Substitutions in a nanobody modelled against alanine acetyltransferase

A cysteine sits on a helix of alanine acetyltransferase from Pseudoalteromonas, among methionines, an isoleucine and several acidic side chains. This helix and the neighbouring strands and loops form the target site for a 124-residue nanobody, the binder.

Target sequence: MEFATERLVIRPIRHRDSNQLLHLLNLPQVKAYNDYGDSLTDIDLKCMIQMDIERFYERVGGRFCLVCKQSNLIIGCIGFYREDGDIDGIYLGYELAPEHWGNGIMYEALNHLLKQKKQLPFSGTTVLARVSPENQRSLRLLVRLGFGYVSEGLYRLVL

Starting binder sequence: EVQLVESGGRLVRTGGSLRLSCAASGFTVSDFFMGWFRQAPGKEREVVAAITPKYGTTWHADFVKGRFTISRDNAKNTVYLQMNSLKPEDTAVYYCAAILLKGFGSSFVKKEYWGQGTQVTVSS

A model of the two together, with the target as the first chain:
């Protein structure tokens, strides 16, 4: 399950990605919007990646890496996860390395990925995103992608 | 209320075996990433073994490979660490931890719960 855009390869995360993902997720600008206390550790990443592999197998989401074609480095990720008891809705989350902000990278990735509908690793048609009102970059991205306001901090896209 | 109670730590001879237990209450162990950690005097706490939610995929640190085994009993809501071929270097306080890893990106949450620890001492 691999997709390609102009600048990116989008593929499922795998265990050999652990070190690059750990570095990305522990960057201060990336951490600013996450609630994981201290920095993530090696064992946190092993568990996260294994859980993503299991999600892909169960078709209840999982995490994709964004690989820059030019550098062959992981520069971001896009994740889907289903909350317990939810049959239709799936939550979307994403991160991008700060040096790649402002260049339309995440729009390029999400716009392509969300159009793949039947190749997506989950059933149902509703994609949800939780975003802090202070995160204006993410809000503008979601609106551009066609997400609609549901309530404070919650946006929705019907595929 | 979340609680983790470790038990089974004691003094054993080099080459001996020991099984640690971590009884959990206030949550279901199969819903959490469960781990065994250890801390020797003057050293940083380090992960020994871990088991994933639901499927129970296990991981063991290289320094215990082939000697220690993490397992989970969902009916008893308990996690175990079977320790074989013990060495003096294994002397430490052993902690059980339950870690919730949920969401992605801006909605990502990590929450940790820790037991009080159980002492394992391996004599020559």
């Amino acid at each position: 399950m691999e997709f390609a855009t102009e600048r990116l390869v989008i593929r499922p995360i795998r265990h050999r990605d652990s070190n690059q993902l750990l570095h990305l997720l522990n960057l201060p600008q990336v951490k600013a919007y996450n609630d994981y206390g201290d920095s993530l550790t090696d064992i946190d990443l092993k568990c996260m990646i294994q859980m993503d592999i299991e999600r892909f197998y169960e078709r209840v989401g999982g995490r994709f890496c964004l690989v820059c074609k030019q550098s062959n480095l992981i520069i971001g990720c896009i994740g889907f996860y289903r909350e317990d008891g939810d049959i239709d809705g799936i939550y979307l989350g994403y991160e991008l390395a700060p040096e790649h902000w402002g260049n339309g990278i995440m729009y390029e990735a999400l716009n392509h990925l969300l159009k793949q509908k039947k190749q997506l690793p989950f059933s149902g048609t509703t994609v949800l995103a939780r975003v802090s009102p202070e995160n204006q970059r993410s809000l503008r991205l979601l609106v551009r992608l066609g997400f609609g306001y549901v309530s404070e901090g919650l946006y929705r896209l019907v595929l | 209320e979340v609680q983790l109670v470790e038990s089974g730590g004691r003094l054993v001879r080099t080459g001996g075996s020991l099984r640690l237990s971590c009884a959990a209450s206030g949550f279901t162990v199969s819903d959490f990433f469960m781990g065994w950690f250890r801390q020797a005097p003057g050293k940083e706490r380090e992960v020994v073994a871990a088991i994933t939610p639901k499927y129970g995929t296990t991981w063991h640190a290289d320094f215990v490979k082939g000697r220690f085994t993490i397992s989970r009993d969902n009916a008893k809501n308990t996690v175990y660490l079977q320790m074989n071929s013990l060495k003096p270097e294994d002397t430490a306080v052993y902690y059980c931890a339950a870690i919730l890893l949920k969401g992605f990106g801006s909605s990502f949450v990590k929450k940790e719960y820790w037991g009080q620890g159980t002492q394992v001492t391996v004599s020559s």

Every binding outcome here is computed from the interface of a predicted structure, so neither structures nor outcomes are measured. Numbering runs sequentially along each chain, without an antibody scheme. Substitutions are made in the working design, the best binder so far.

1. Q: What consequence do F33W in CDR1 and I99L in CDR3 have for binding? A: Predicted binding becomes much weaker. Tryptophan keeps phenylalanine's contacts with target I43 and C47, while position 99 moves from grazing target D44 to resting on C47. Binder F108 and K110 lose their backbone hydrogen bonds to target D35, which may contribute, but neither substitution can be singled out.

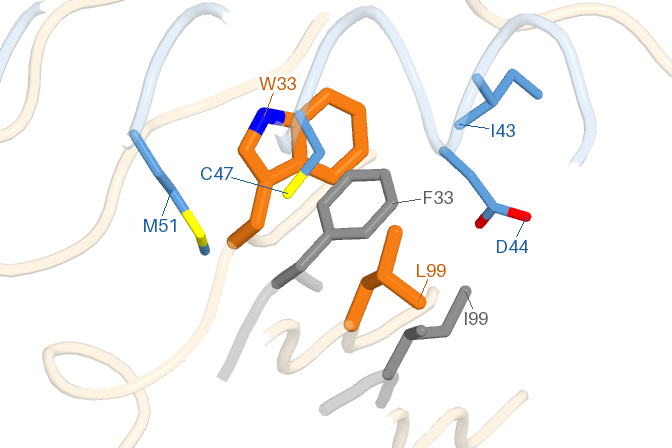
F33W and I99L near target I43, D44, C47 and M51, with old side chains gray, new ones orange and target residues blue. Throughout, dashed lines are the polar contacts of just the one model drawn; the description keeps to bonds found in a majority of the models.

2. Q: Do Y55R in CDR2 and I99L weaken binding? A: Yes, the prediction is weaker. Binder Y55 lies against target E54, Y57 and E58 and hydrogen-bonds to E58. Arginine reaches the same residues and forms a salt bridge with E58, while leucine again meets target C47. Complementary charge may not replace an aromatic ring, though the paired substitution leaves this uncertain.

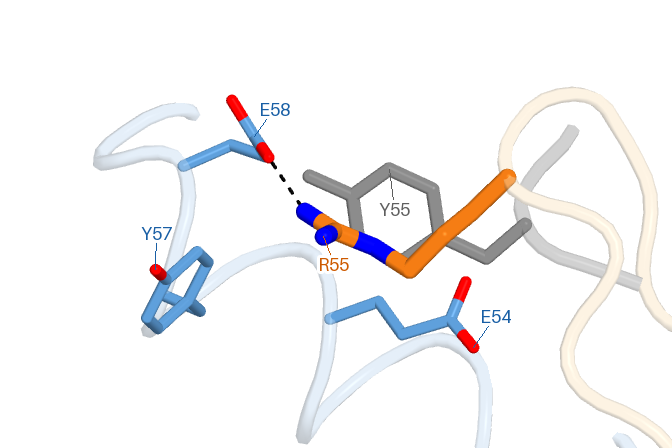
Y55R beside target E54, Y57 and E58.

3. Q: Would Y55G alone likely compromise the binder's hold? A: Yes, a looser hold is expected. Glycine has no side chain and keeps no lasting target contact, suggesting that tyrosine's packing and its hydrogen bond to target E58 help secure CDR2.

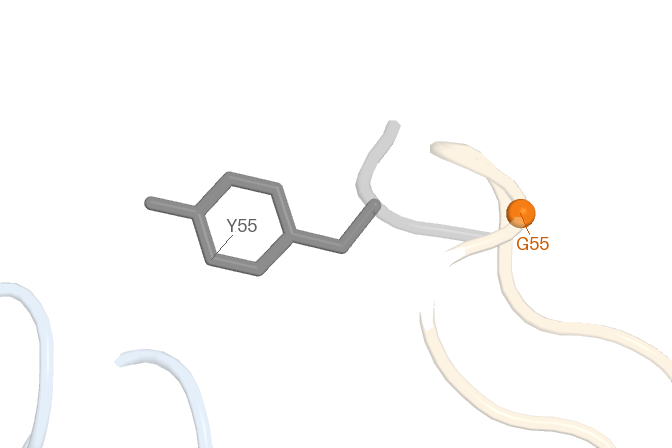
Y55G, with the old binder laid onto the new pose and no target residue near enough to draw.

4. Q: Does F108L in CDR3 disrupt association with the target? A: No, modelled association is about the same, and the working design keeps phenylalanine. Leucine loses target L40 but preserves packing with Y36 and M48 and the backbone hydrogen bond to D35. A smaller hydrophobic side chain appears sufficient here.

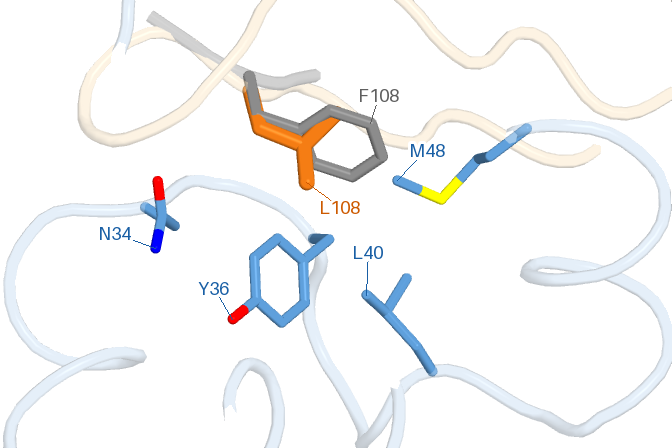
F108L among target N34, Y36, L40 and M48.

5. Q: What do F104E and S107R, both in CDR3, do to binding? A: Computed binding becomes far weaker. Binder F104 nestles among target residues including R63, G79, F80, Y81 and G93, whereas glutamate only brushes R130. Position 107 trades target R130 for N34, and the binder shifts. A carboxylate may be unwelcome where the ring sits, although arginine could also be responsible.

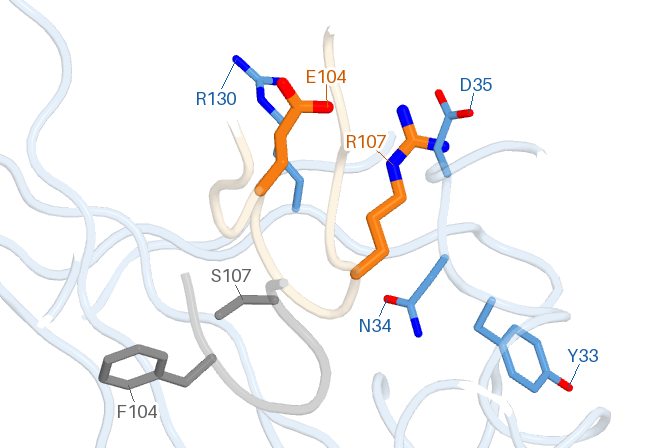
F104E and S107R near target Y33, N34, D35 and R130, with the old binder laid onto the new pose.

6. Q: Do I99Q and F104W weaken binding? A: Yes, greatly, according to the prediction. The binder cannot be placed reliably, so no new contacts explain the result. Tryptophan might overfill the space around target G79 and G93, or polar glutamine might suit its surroundings less than isoleucine.

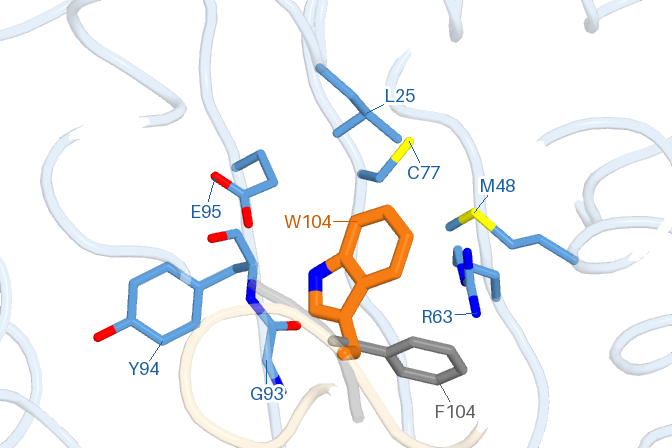
F104W with target M48, R63, G93, Y94 and E95.

7. Q: Would Y55S with G105H in CDR3 likely compromise the hold? A: Yes, the predicted hold is much looser. Serine only skims target Q50 and E54, giving up tyrosine's bond to E58. Histidine meets target Y33 and bonds to the Y94 backbone, replacing glycine's backbone bond to E95. Either loss could matter.

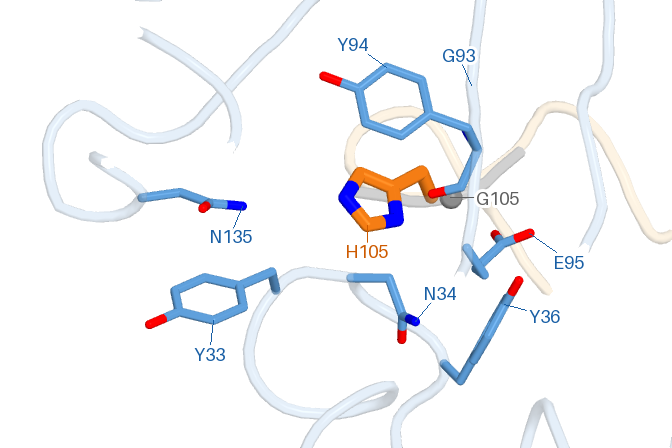
G105H near target Y33, N34, Y94 and E95.

8. Q: Does P53A in CDR2 disrupt association? A: Yes, modelled association is severely disrupted. Proline rests against target M51, while alanine hardly reaches E54. Binder Y55 also loses its hydrogen bond to target E58, and binder T57 leaves target Q50. Proline's rigid ring probably both supplies packing and positions its neighbours.

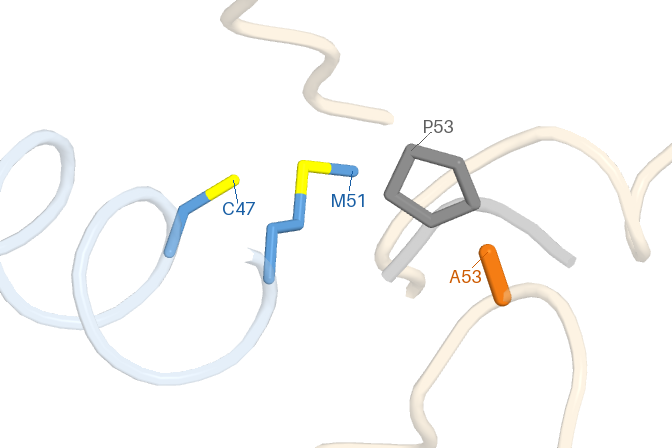
P53A beside target C47 and M51.

9. Q: What consequence do F104V and G105H have for binding? A: Predicted binding becomes weaker. Valine retains target G79, F80, Y81 and G93 and adds Y91, but no longer reaches D52, R55, G62 or R63. Histidine bonds to target N34 and the Y94 backbone. The backbone bond to target E95 again disappears, a possible cause that cannot be separated from valine's effect.

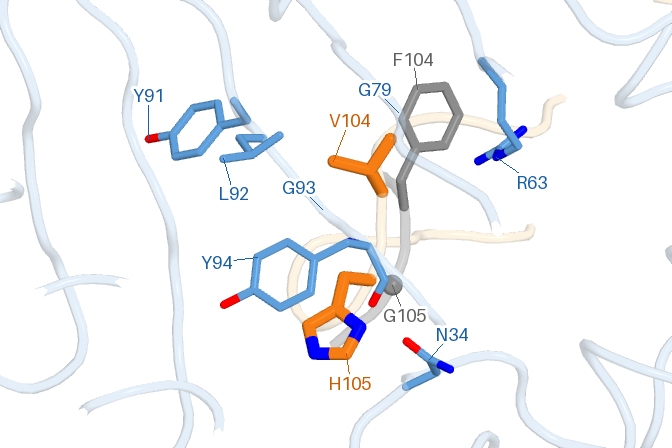
F104V and G105H among target N34, R63, G79, Y91, G93 and Y94.

10. Q: Do S106V and F108Y in CDR3 weaken binding? A: Yes, computed binding falls sharply. Valine touches target R130 but lacks the hydroxyl with which serine bonds to its backbone. Tyrosine keeps target Y36 but loses L40, M48 and the backbone bond to D35. Removing a useful hydroxyl and adding one beside hydrophobic residues could each be costly.

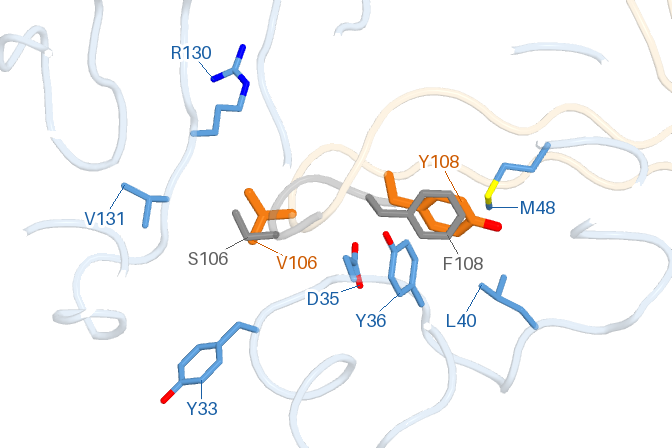
S106V and F108Y with target D35, Y36, L40, M48 and R130.

11. Q: Would F104A likely compromise the hold? A: Unlikely; the hold is predicted to tighten, and F104A enters the working design. Of the ring's many partners, alanine keeps only target G79, but binder G103 gains a backbone hydrogen bond to target R63. Less bulk may let the loop settle more comfortably, so extensive contact need not mean a good fit.

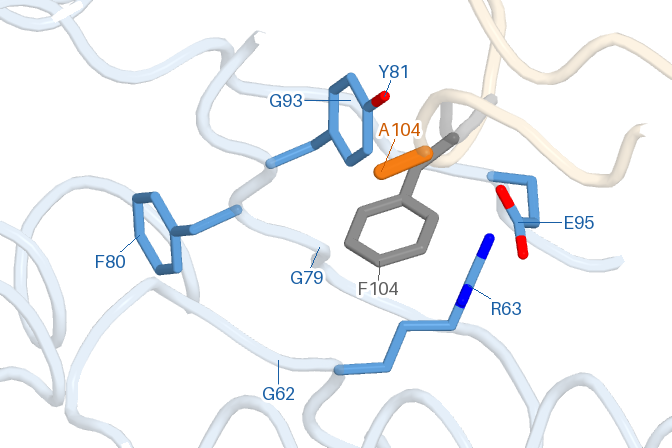
F104A among target R63, G79, F80, Y81 and G93.

12. Q: Do T52S in CDR2 and S106E disrupt association? A: No, modelled association is promoted, and both are carried forward. Position 52 keeps target Q50 and gains a hydrogen bond to E54. Binder S106 by now only grazes the target, whereas glutamate lies against target Y33, V131 and S132 and hydrogen-bonds to S132 and N135. Its longer reach seems to find donors for the carboxylate, though either substitution could account for the gain.

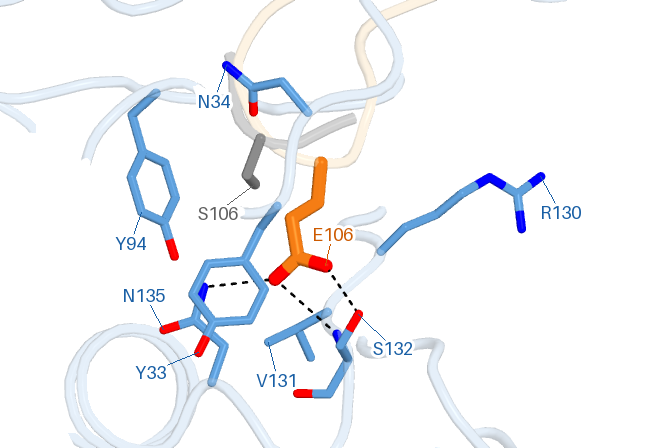
S106E beside target Y33, V131, S132 and N135.

13. Q: How do I99L and L101I in CDR3 affect binding? A: Predicted binding becomes stronger, and both join the working design. Before and after, position 99 touches target C47, while position 101 touches target D44, C47 and M48 and bonds through its backbone to target R55. Binder F33 exchanges target Q50 for I43 and K46. The contacts offer no clear explanation, though altered branching may refine the fit.

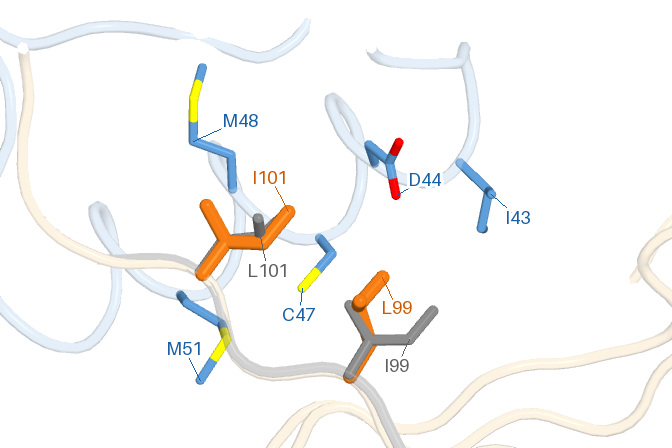
I99L and L101I against target I43, D44, C47, M48 and M51.

14. Q: Do F33D and G105A weaken binding? A: Yes, by a large margin in the prediction. Phenylalanine covers target I43, K46, C47 and M51, but aspartate keeps only C47. Alanine preserves the backbone bond to target E95, while binder K102 loses its salt bridge to target E83. Placing a charge on a largely hydrophobic patch is a plausible cause, though alanine may contribute.

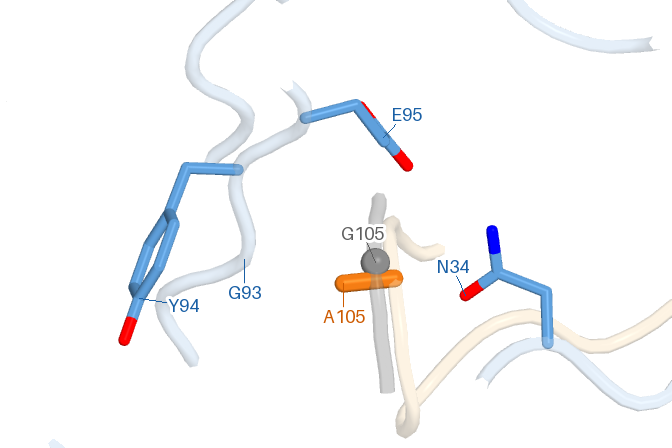
G105A near target N34, G93, Y94 and E95.

15. Q: Would Y55N and S107D likely compromise the hold? A: Yes, a far looser hold is expected. Asparagine merely brushes target Q50 and E54, losing tyrosine's contacts with Y57 and E58. Aspartate exchanges serine's bond to the target L92 backbone for contact with Y81 and Y91 and a salt bridge to R130. That bridge apparently cannot offset the losses, which again include binder K102's pairing with target E83.

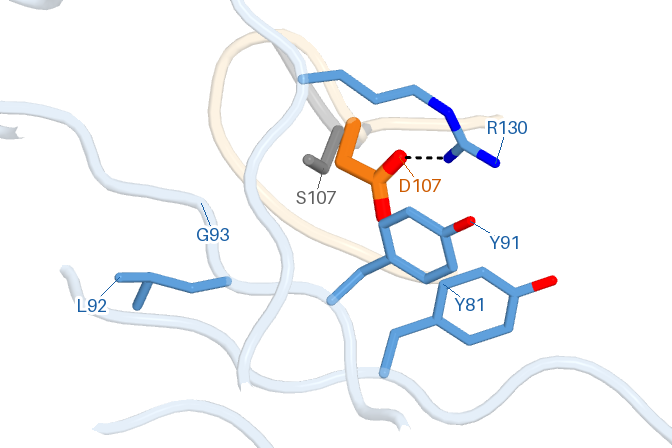
S107D beside target Y81, Y91, L92 and R130.

16. Q: Does I101D disrupt association? A: Yes, computed association suffers greatly. No dependable arrangement of the complex emerges, leaving aspartate's contacts unknown. Since isoleucine sits against target D44, C47 and M48, a carboxylate would probably sacrifice hydrophobic packing and be repelled by D44.

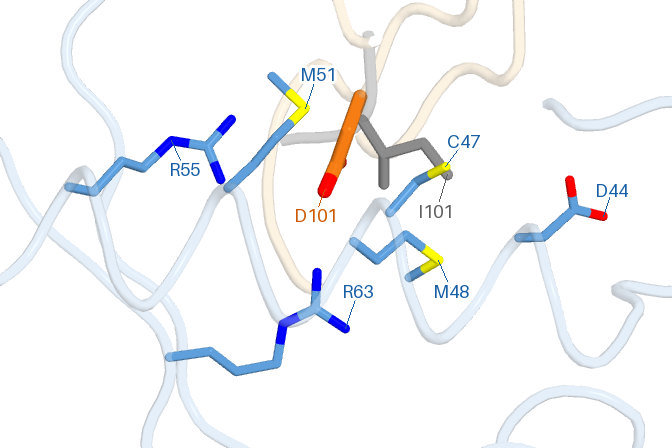
I101D with target D44, C47, M48, M51 and R55.

17. Q: What consequence do K54G and Y55L in CDR2 have for binding? A: Predicted binding becomes much weaker. Glycine loses lysine's packing and backbone bond with target E54, and leucine scarcely meets E54 while missing Y57 and E58. Hydrophobicity alone seems a poor replacement for tyrosine, though glycine may also loosen the loop.

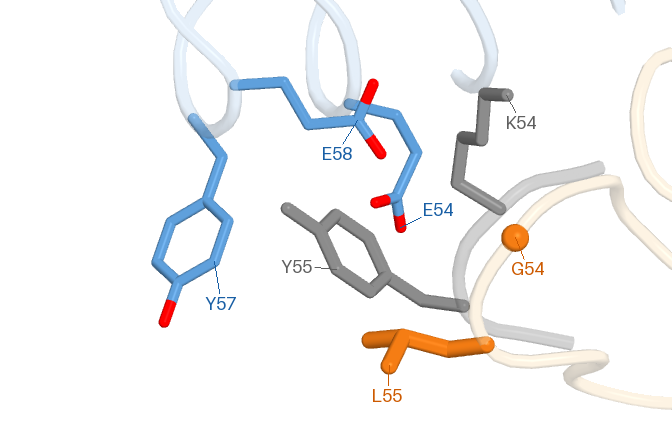
K54G and Y55L near target E54, Y57 and E58.

The best overall is design 13, carrying T52S, I99L, L101I, F104A and S106E. It is predicted to bind far better than the starting binder, and its interface is modelled with confidence.

Final binder sequence: EVQLVESGGRLVRTGGSLRLSCAASGFTVSDFFMGWFRQAPGKEREVVAAISPKYGTTWHADFVKGRFTISRDNAKNTVYLQMNSLKPEDTAVYYCAALLIKGAGESFVKKEYWGQGTQVTVSS

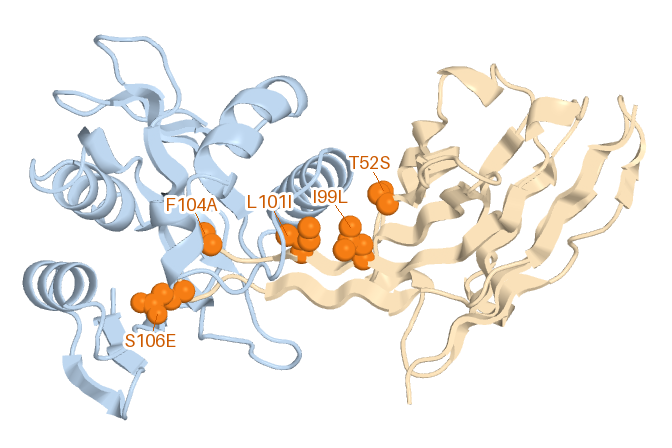
The whole final complex, with the target pale blue, the binder pale orange and side chains that differ from the start as orange spheres.

The predictions favor hydrophobic cover for the helix around target C47, supplied by binder F33, P53, L99 and I101. Further along, they favor tyrosine at binder position 55, against target E54, Y57 and E58; every design replacing it fares worse. In the binder's CDR3, they favor small alanine at 104, retain glycine at 105, and accept phenylalanine or leucine at 108. Binder S52 and E106, favored as a pair, add hydrogen bonds to target E54 and to target S132 and N135, respectively.

The clearest things to avoid in the binder are aspartate at 101 and the loss of P53 or Y55. Tryptophan or an acidic residue at 33 or 104, and histidine at 105, also look unfavorable, although each appears only alongside another substitution.